Interviewer: The target is the heavy metal transport/detoxification protein from Nitrosomonas: MPTTIVHIKGMTCGGCVSSVKAVLEKIPGVNNVEVSLINGQAIVQHDGSREDIVFSQVIEGAGFEVVRQQLS

The starting antibody Fv, numbered sequentially along each chain, is: VH: QVQLVQSGAEVKKPGASVKVSCKGSGYTFTRHPIHWVRQAPGQRLEWIGEIIVIEGAPKYNQKFKGRVTLTVDISASTAYMELSSLRSEDTAVYYCARFYRSYSLAIFDIWGQGTLVTVSS VL: DVVMTQSPLSLPVTPGEPASISCRSSQSLVDYDGDNYLNWYLQKPGQSPQLLIYGASNRASGVPDRFSGSGSGTDFTLKISRVEAEDVGVYYCMQSFDMRRTFGQGTKVEIK

In silico complex, binder last:
């Protein structure tokens, strides 16, 4: 199962974590989302049906900056 | 030219509703949340809520919960704020603003011109 | 909510004099990278707010260098080294650390 790690600038509070998690979980094909405030990242487990840019677009639409993505 | 253009002034009676529009142009509308802020005469700026445009996902100031509804029409690049059960203390200028975040920026970079809503009997 | 407290609330200034405005937050606004999520806006009479300072100390594009911001964490200051007639209006600090953005009460700067 593909995993994409998204590094996010400016996640500063629990509300930020909840917002990022919520918008990512709504994407069809996403199975699990773990958001780490300490590491400034979201770990997205998905079925590979979505282009990685979709994760960036959704997070940016929520008001955060994506600084990198990687598929691992 | 990046801009937000709001609908015109409204005069309402107590108990009515108002719906203010905010049309964005010159940028990818779905990439930035829209926030709503109001300013009653002689008062400070007061945050009403935000909408995550790409998801249509609103968040509200608890003060307005149950009376405010934030929506978007992505195809029209337009955000809407509807405030119901209007009271005289809702008389204010209502602003929409684009939230922009990049590196160390986390700002309202573009503001609408404001919409005066007057609530009087 | 993060409470933002400004002082003074009214600041009459003689042209050419310096001005100083304080902003205090109820919670720290600094993130793990050391960035402060504190912004200053000026609302000139009859206009929408406009950005002056972001990240506590960075001037926005086109803002004259007589404006400067300082501070970190919970205590922040906006200074105008020599107030000009075009600087009149209400100055607001705003925090963008928490997603529920909050503003200070405003400081009305006017020429006397």
């Amino acid at each position: 199962m593909p995993t994409t790690i998204v590094h996010i600038k400016g996640m500063t509070c629990g509300g930020c974590v909840s917002s990022v998690k919520a918008v990512l979980e709504k994407i069809p094909g996403v199975n699990n989302v773990e958001v780490s405030l300490i590491n400034g990242q979201a770990i997205v487990q998905h079925d590979g049906s979505r282009e990685d840019i979709v994760f960036s677009q959704v997070i940016e639409g929520a008001g955060f900056e994506v600084v990198r993505q990687q598929l691992s | 030219q990046v801009q937000l253009v709001q609908s015109g002034a409204e005069v309402k009676k107590p108990g009515a509703s108002v719906k203010v529009s905010c049309k964005g142009s010159g940028y990818t509308f779905t990439r930035h949340p829209i926030h709503w802020v109001r300013q009653a005469p002689g008062q400070r700026l007061e945050w009403i809520g935000e909408i995550i445009v790409i998801e249509g996902a609103p968040k509200y100031n608890q003060k307005f919960k149950g009376r405010v509804t934030l929506t978007v029409d992505i195809s029209a690049s337009t955000a809407y704020m509807e405030l119901s059960s209007l009271r005289s203390e809702d008389t204010a200028v209502y602003y929409c603003a684009r939230f922009y975040r990049s590196y160390s920026l986390a700002i309202f970079d573009i503001w609408g011109q404001g919409t005066l809503v007057t609530v009087s009997s | 909510d993060v409470v933002m407290t400004q002082s003074p609330l009214s600041l009459p200034v003689t042209p050419g004099e310096p001005a100083s405005i304080s902003c205090r937050s109820s919670q720290s606004l600094v993130d793990y990278d050391g960035d402060n999520y504190l912004n200053w806006y000026l609302q000139k009479p009859g206009q929408s707010p406009q950005l002056l300072i972001y990240g506590a100390s960075n001037r926005a594009s086109g803002v004259p260098d007589r404006f400067s911001g300082s501070g970190s964490g919970t205590d922040f200051t906006l200074k105008i080294s020599r107030v000009e007639a075009e600087d009149v209006g209400v100055y607001y600090c705003m925090q963008s650390f928490d997603m529920r953005r909050t503003f200070g009460q405003g400081t009305k700067v006017e020429i006397k």

Designer: All structures and binding outcomes here are computed predictions, not measurements.

Interviewer: The first round is VH I52L + VH S102F + VL D31T. VH I52 rests against target V23 and A62, VH S102 grazes target E65, and VL D31 forms a salt bridge with target K9. Is this predicted to strengthen or weaken binding?

Designer: Predicted to weaken it, so the start remains the working design. The variant cannot be placed reliably on the target, and no single replacement can be blamed.

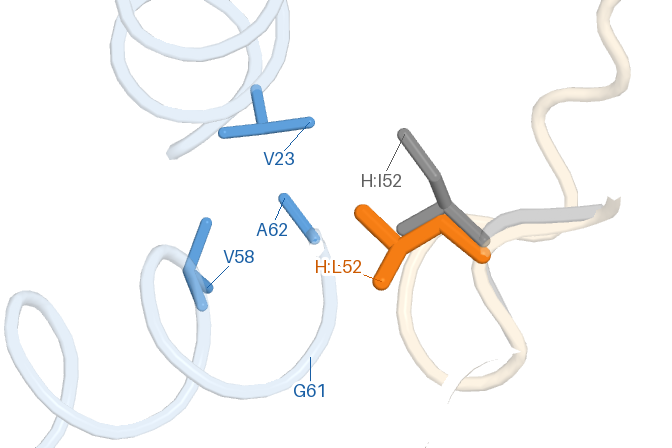
VH I52L overlaid on the earlier pose, with the old side chain gray, the new one orange, and target V23, V58, G61 and A62 blue. Dashes in these pictures mark polar contacts in a single prediction; the text counts only contacts that most of the models share.

Interviewer: In VH I54Q + VH A57L, the isoleucine skims target V58 and G61, while the alanine has no steady contact. Does the pair sacrifice binding strength?

Designer: No, predicted strength improves greatly, and this becomes the working design. VH Q54 finds no lasting partner, but VH L57 meets target A22. VH K59 gains a hydrogen bond to target S18 and VL M99 reaches target C13, while VL Y37 eases off target T12. Leucine plausibly reaches a helix that alanine cannot, though neither replacement is tested alone.

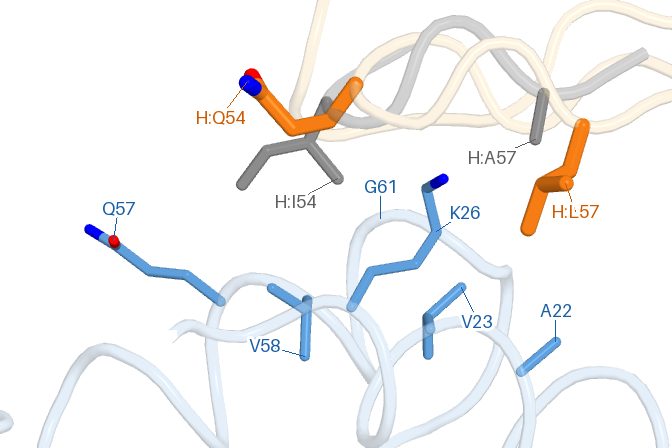
VH I54Q + VH A57L beside target A22, V23, K26, V58 and G61.

Interviewer: VH R31H replaces an arginine salt-bridged to target E60. Which binds more tightly, the variant or the working design?

Designer: The working design, by prediction. Histidine only brushes target E60 and G61. Despite small contact gains elsewhere, this shorter, mostly neutral residue probably cannot replace the charge pair.

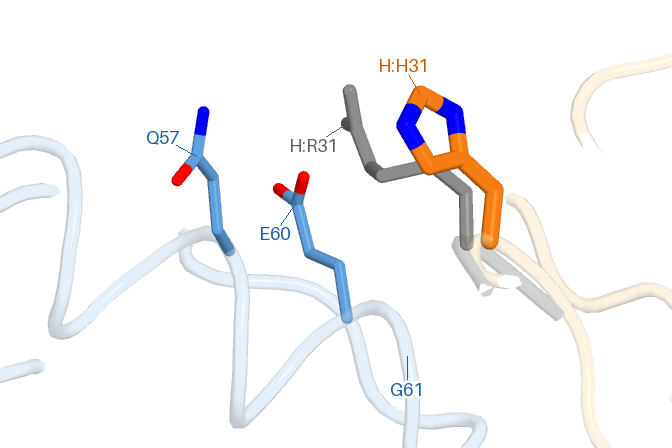
VH R31H beside target Q57, E60 and G61.

Interviewer: VH Y103 makes a backbone hydrogen bond to target E65. Would VH Y103K compromise the binder's hold?

Designer: Unlikely; the modelled hold tightens greatly, so the lysine is kept. The backbone bond persists, VH L57 gains contact with target K26, and VH R101 no longer lies against target E65. A positive charge may suit that acidic neighbour, but no new salt bridge appears, so the contacts leave the size of the gain unexplained.

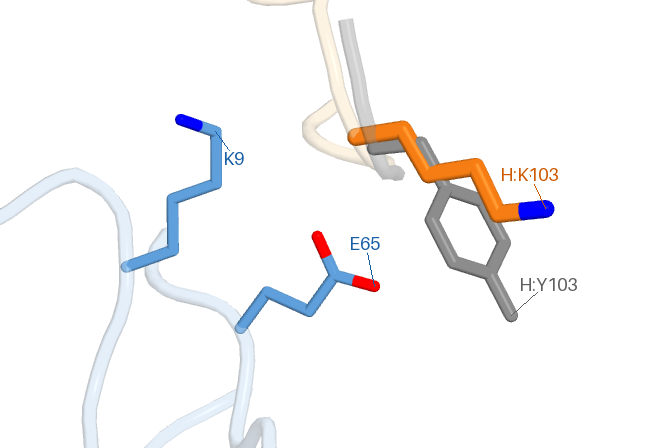
VH Y103K beside target K9 and E65.

Interviewer: What is the expected outcome of VH K103P, at that same backbone bond to target E65?

Designer: Much diminished binding is expected, so lysine stays. Proline touches target E65, but the hydrogen bond disappears, probably because proline lacks the backbone NH that both tyrosine and lysine offer.

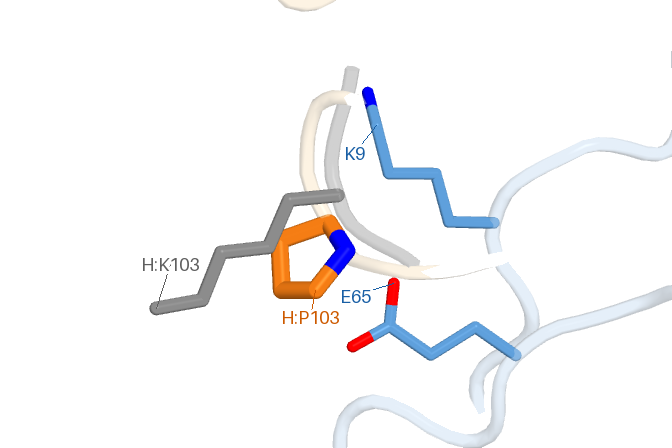
VH K103P beside target K9 and E65.

Interviewer: Take VH R31K + VH P33M + VL D31E. VH R31 pairs with target E60, VH P33 nestles against target G61, A62 and G63, and VL D31 pairs with target K9. Would this help or hurt?

Designer: Hurt badly, the prediction says, and no dependable pose emerges. Both charges are conserved, so altered reach or methionine's bulk may be responsible, but their effects cannot be separated.

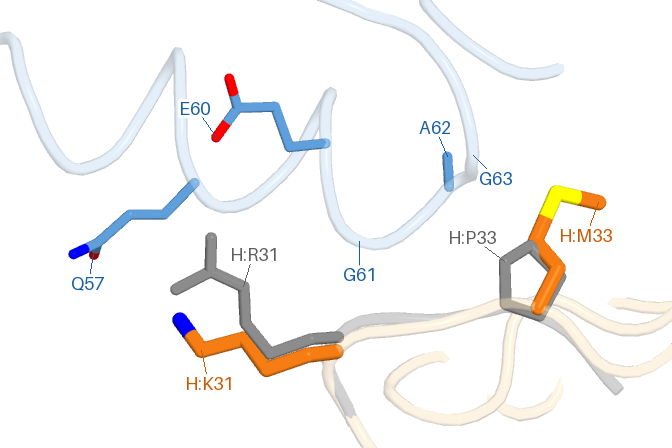
VH R31K + VH P33M beside target E60, G61, A62 and G63.

Interviewer: VH H32 only grazes target G61. Is VH H32Y predicted to strengthen or weaken binding?

Designer: Predicted to weaken it sharply. Tyrosine touches target G61 just as lightly, while VH L57 loses target A22 and K26, and VH K59 loses its bond to target S18. The larger ring may shift how the neighbouring loop sits.

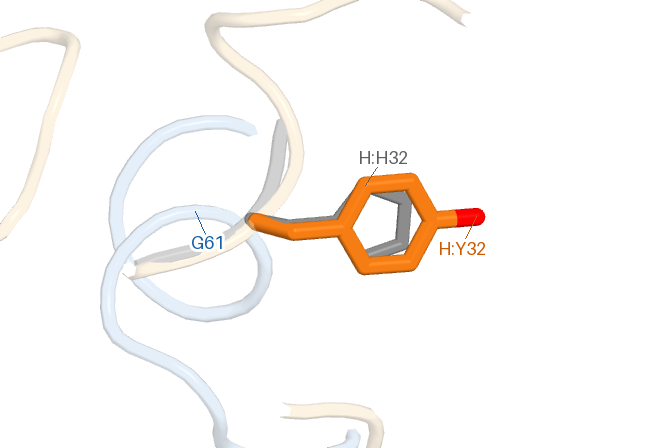
VH H32Y beside target G61.

Interviewer: VH F99 lies against target G63. Does VH F99T sacrifice binding strength?

Designer: Yes, predicted strength is sacrificed. Threonine makes no steady contact, VH R101 leaves target G63, and VH K103 loses its backbone bond. VH S104 picks up target K9 and E65, apparently without compensating. The phenyl ring may brace this loop.

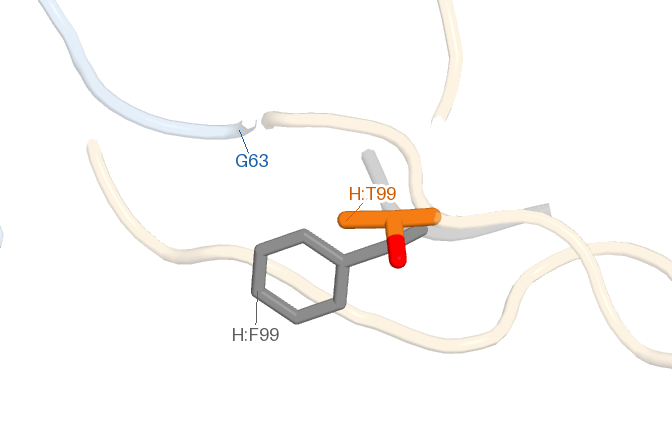
VH F99T beside target G63.

Interviewer: Consider VH T30Y + VH R31K + VL D33W. The threonine skims target G61, while the arginine and aspartate form salt bridges with target E60 and K9, respectively. Which binds more tightly, this or the working design?

Designer: The working design, by a wide predicted margin. The variant has no trustworthy pose. Trading a charge partner of target K9 for bulky tryptophan could be costly, but the other replacements may contribute.

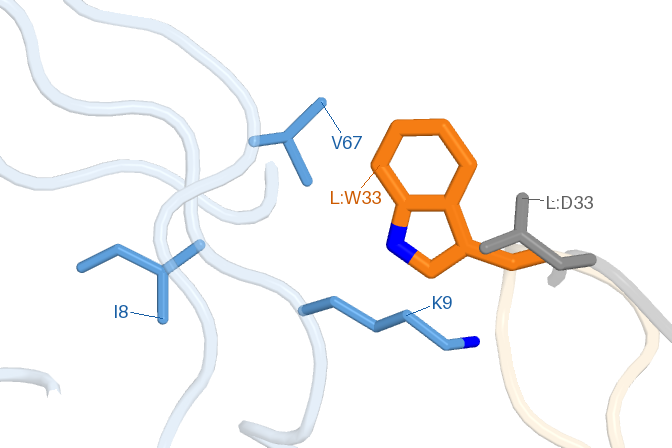
VL D33W beside target I8, K9 and V67.

Interviewer: VL Y37 lightly touches target K9, G10 and T12, and VL M99 covers target C13, G15 and C16. Would VL Y37T + VL M99G compromise the hold?

Designer: Yes, the computed hold suffers severely. There is no reliable pose to inspect, but shrinking both side chains presumably removes packing around the target's cysteines and the loop before them.

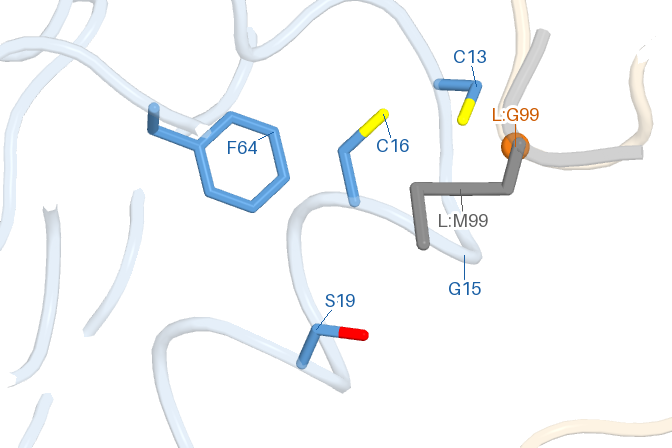
VL M99G overlaid on the earlier pose, beside target C13, G15, C16, S19 and F64.

Interviewer: What is the expected outcome of VL D33Q, where the aspartate forms a salt bridge with target K9?

Designer: Greatly diminished binding is expected. Glutamine still hydrogen-bonds to that lysine but is neutral, which suggests that the negative charge itself matters here.

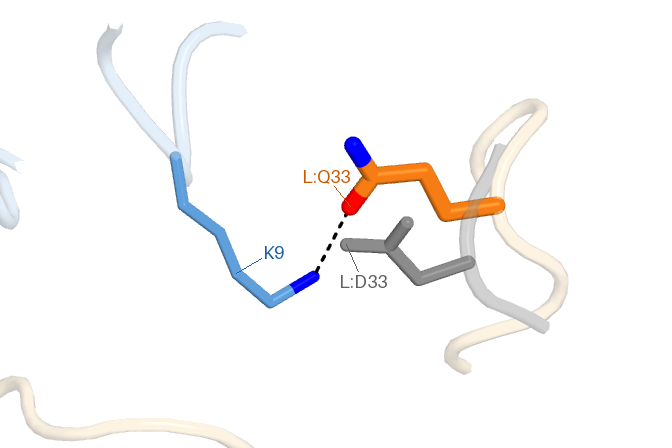
VL D33Q beside target K9.

Interviewer: In VH H32Y + VH P33Q + VH I52W, the histidine brushes target G61, the proline fits against target G61 through G63, and the isoleucine meets target V23 and A62. Would this help or hurt?

Designer: It is predicted to hurt considerably, leaving no convincing placement. VH H32Y is already unfavourable alone, and the other two larger residues may add crowding.

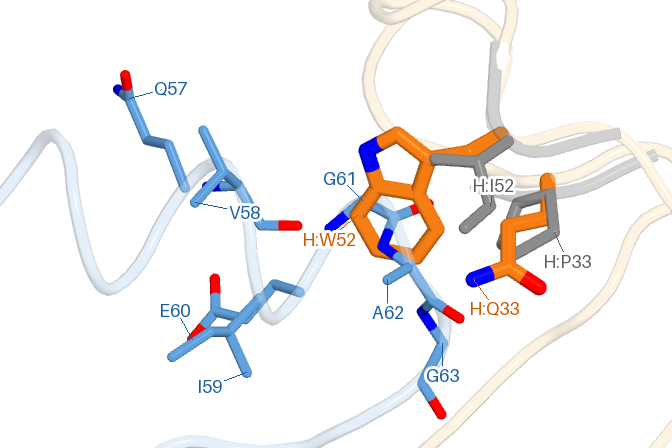
VH P33Q + VH I52W overlaid on the earlier pose, beside target Q57 through G63.

Interviewer: VH P33T changes only that proline against target G61, A62 and G63. Is it predicted to strengthen or weaken binding?

Designer: Predicted to weaken it greatly. The pose is too uncertain for contacts to explain why. Proline's compact, rigid ring may both shape its loop and fit the surface left by these small target residues.

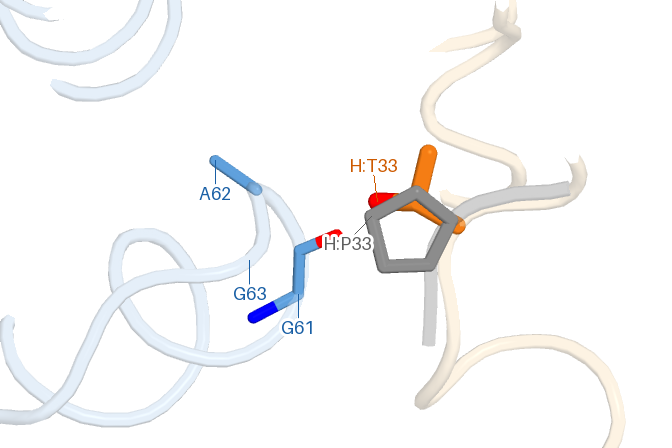
VH P33T overlaid on the earlier pose, beside target G61, A62 and G63.

Interviewer: VH Q54 has no steady partner, VH E55 leans on target V23 and K26, and VL M99 covers target C13, G15 and C16. Does VH Q54I + VH E55F + VL M99I sacrifice binding strength?

Designer: No, predicted strength improves, and all three enter the working design. The restored VH I54 meets target V58, and VH F55 spans target V23, K26 and V58. VL I99 keeps target C13 and G15 but not C16, while VL D98 gains target C13. Broader hydrophobic coverage of the two valines is a plausible reason, though no replacement earns the credit alone.

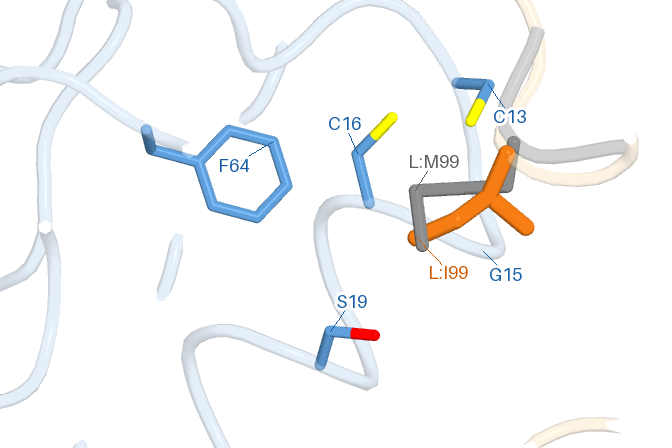
VL M99I beside target C13, G15, C16, S19 and F64.

Interviewer: VH F99 rests on target G63, VL Y32 hydrogen-bonds to the backbone of target I8, and VL D35 forms a salt bridge with target K9. Which binds more tightly, VH F99N + VL Y32W + VL D35S or the working design?

Designer: The working design is predicted to bind far more tightly. The variant has no credible pose. Losing the phenyl ring, the tyrosine hydroxyl or the negative charge could each contribute.

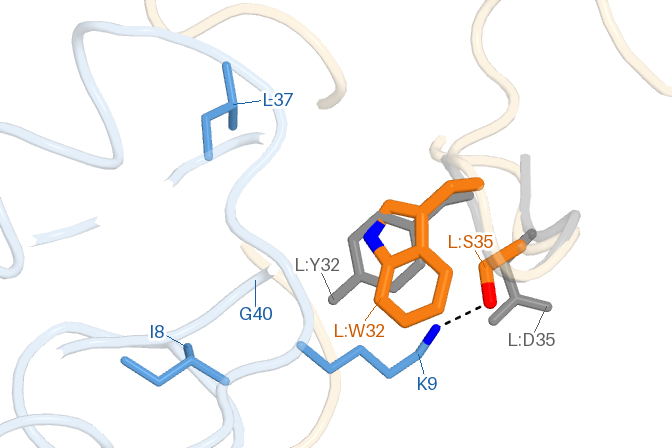
VL Y32W + VL D35S beside target I8, K9, L37 and G40.

Interviewer: Which design comes out best overall?

Designer: The one carrying VH E55F + VH A57L + VH Y103K + VL M99I. It has a confidently modelled interface and is predicted to bind far better than the start: VH: QVQLVQSGAEVKKPGASVKVSCKGSGYTFTRHPIHWVRQAPGQRLEWIGEIIVIFGLPKYNQKFKGRVTLTVDISASTAYMELSSLRSEDTAVYYCARFYRSKSLAIFDIWGQGTLVTVSS VL: DVVMTQSPLSLPVTPGEPASISCRSSQSLVDYDGDNYLNWYLQKPGQSPQLLIYGASNRASGVPDRFSGSGSGTDFTLKISRVEAEDVGVYYCMQSFDIRRTFGQGTKVEIK

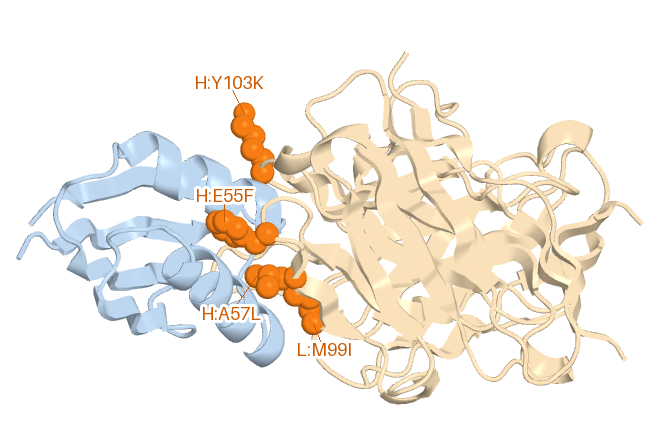
The whole final complex, with the target pale blue, the binder pale orange, and side chains that differ from the start as orange spheres.

Interviewer: What does this target want from a binder?

Designer: The predictions favour matched charges: aspartates at VL 31, 33 and 35 around target K9, and arginine at VH 31 for target E60. They favour hydrophobic VH I52, I54, F55 and L57 across the target's helices, with compact VH P33 and aromatic VH F99 near target G63. VL F97 and I99 cover the target's T12 to G15 stretch, and lysine is the best residue tried at VH 103, with its backbone bonded to target E65. Several of these preferences rest only on contacts or combined replacements.

The clearest things to avoid, by prediction, are losing the charge at VH 31 or VL 33, putting proline at VH 103 or tyrosine at VH 32, and trading the ring of VH P33 or VH F99 for threonine.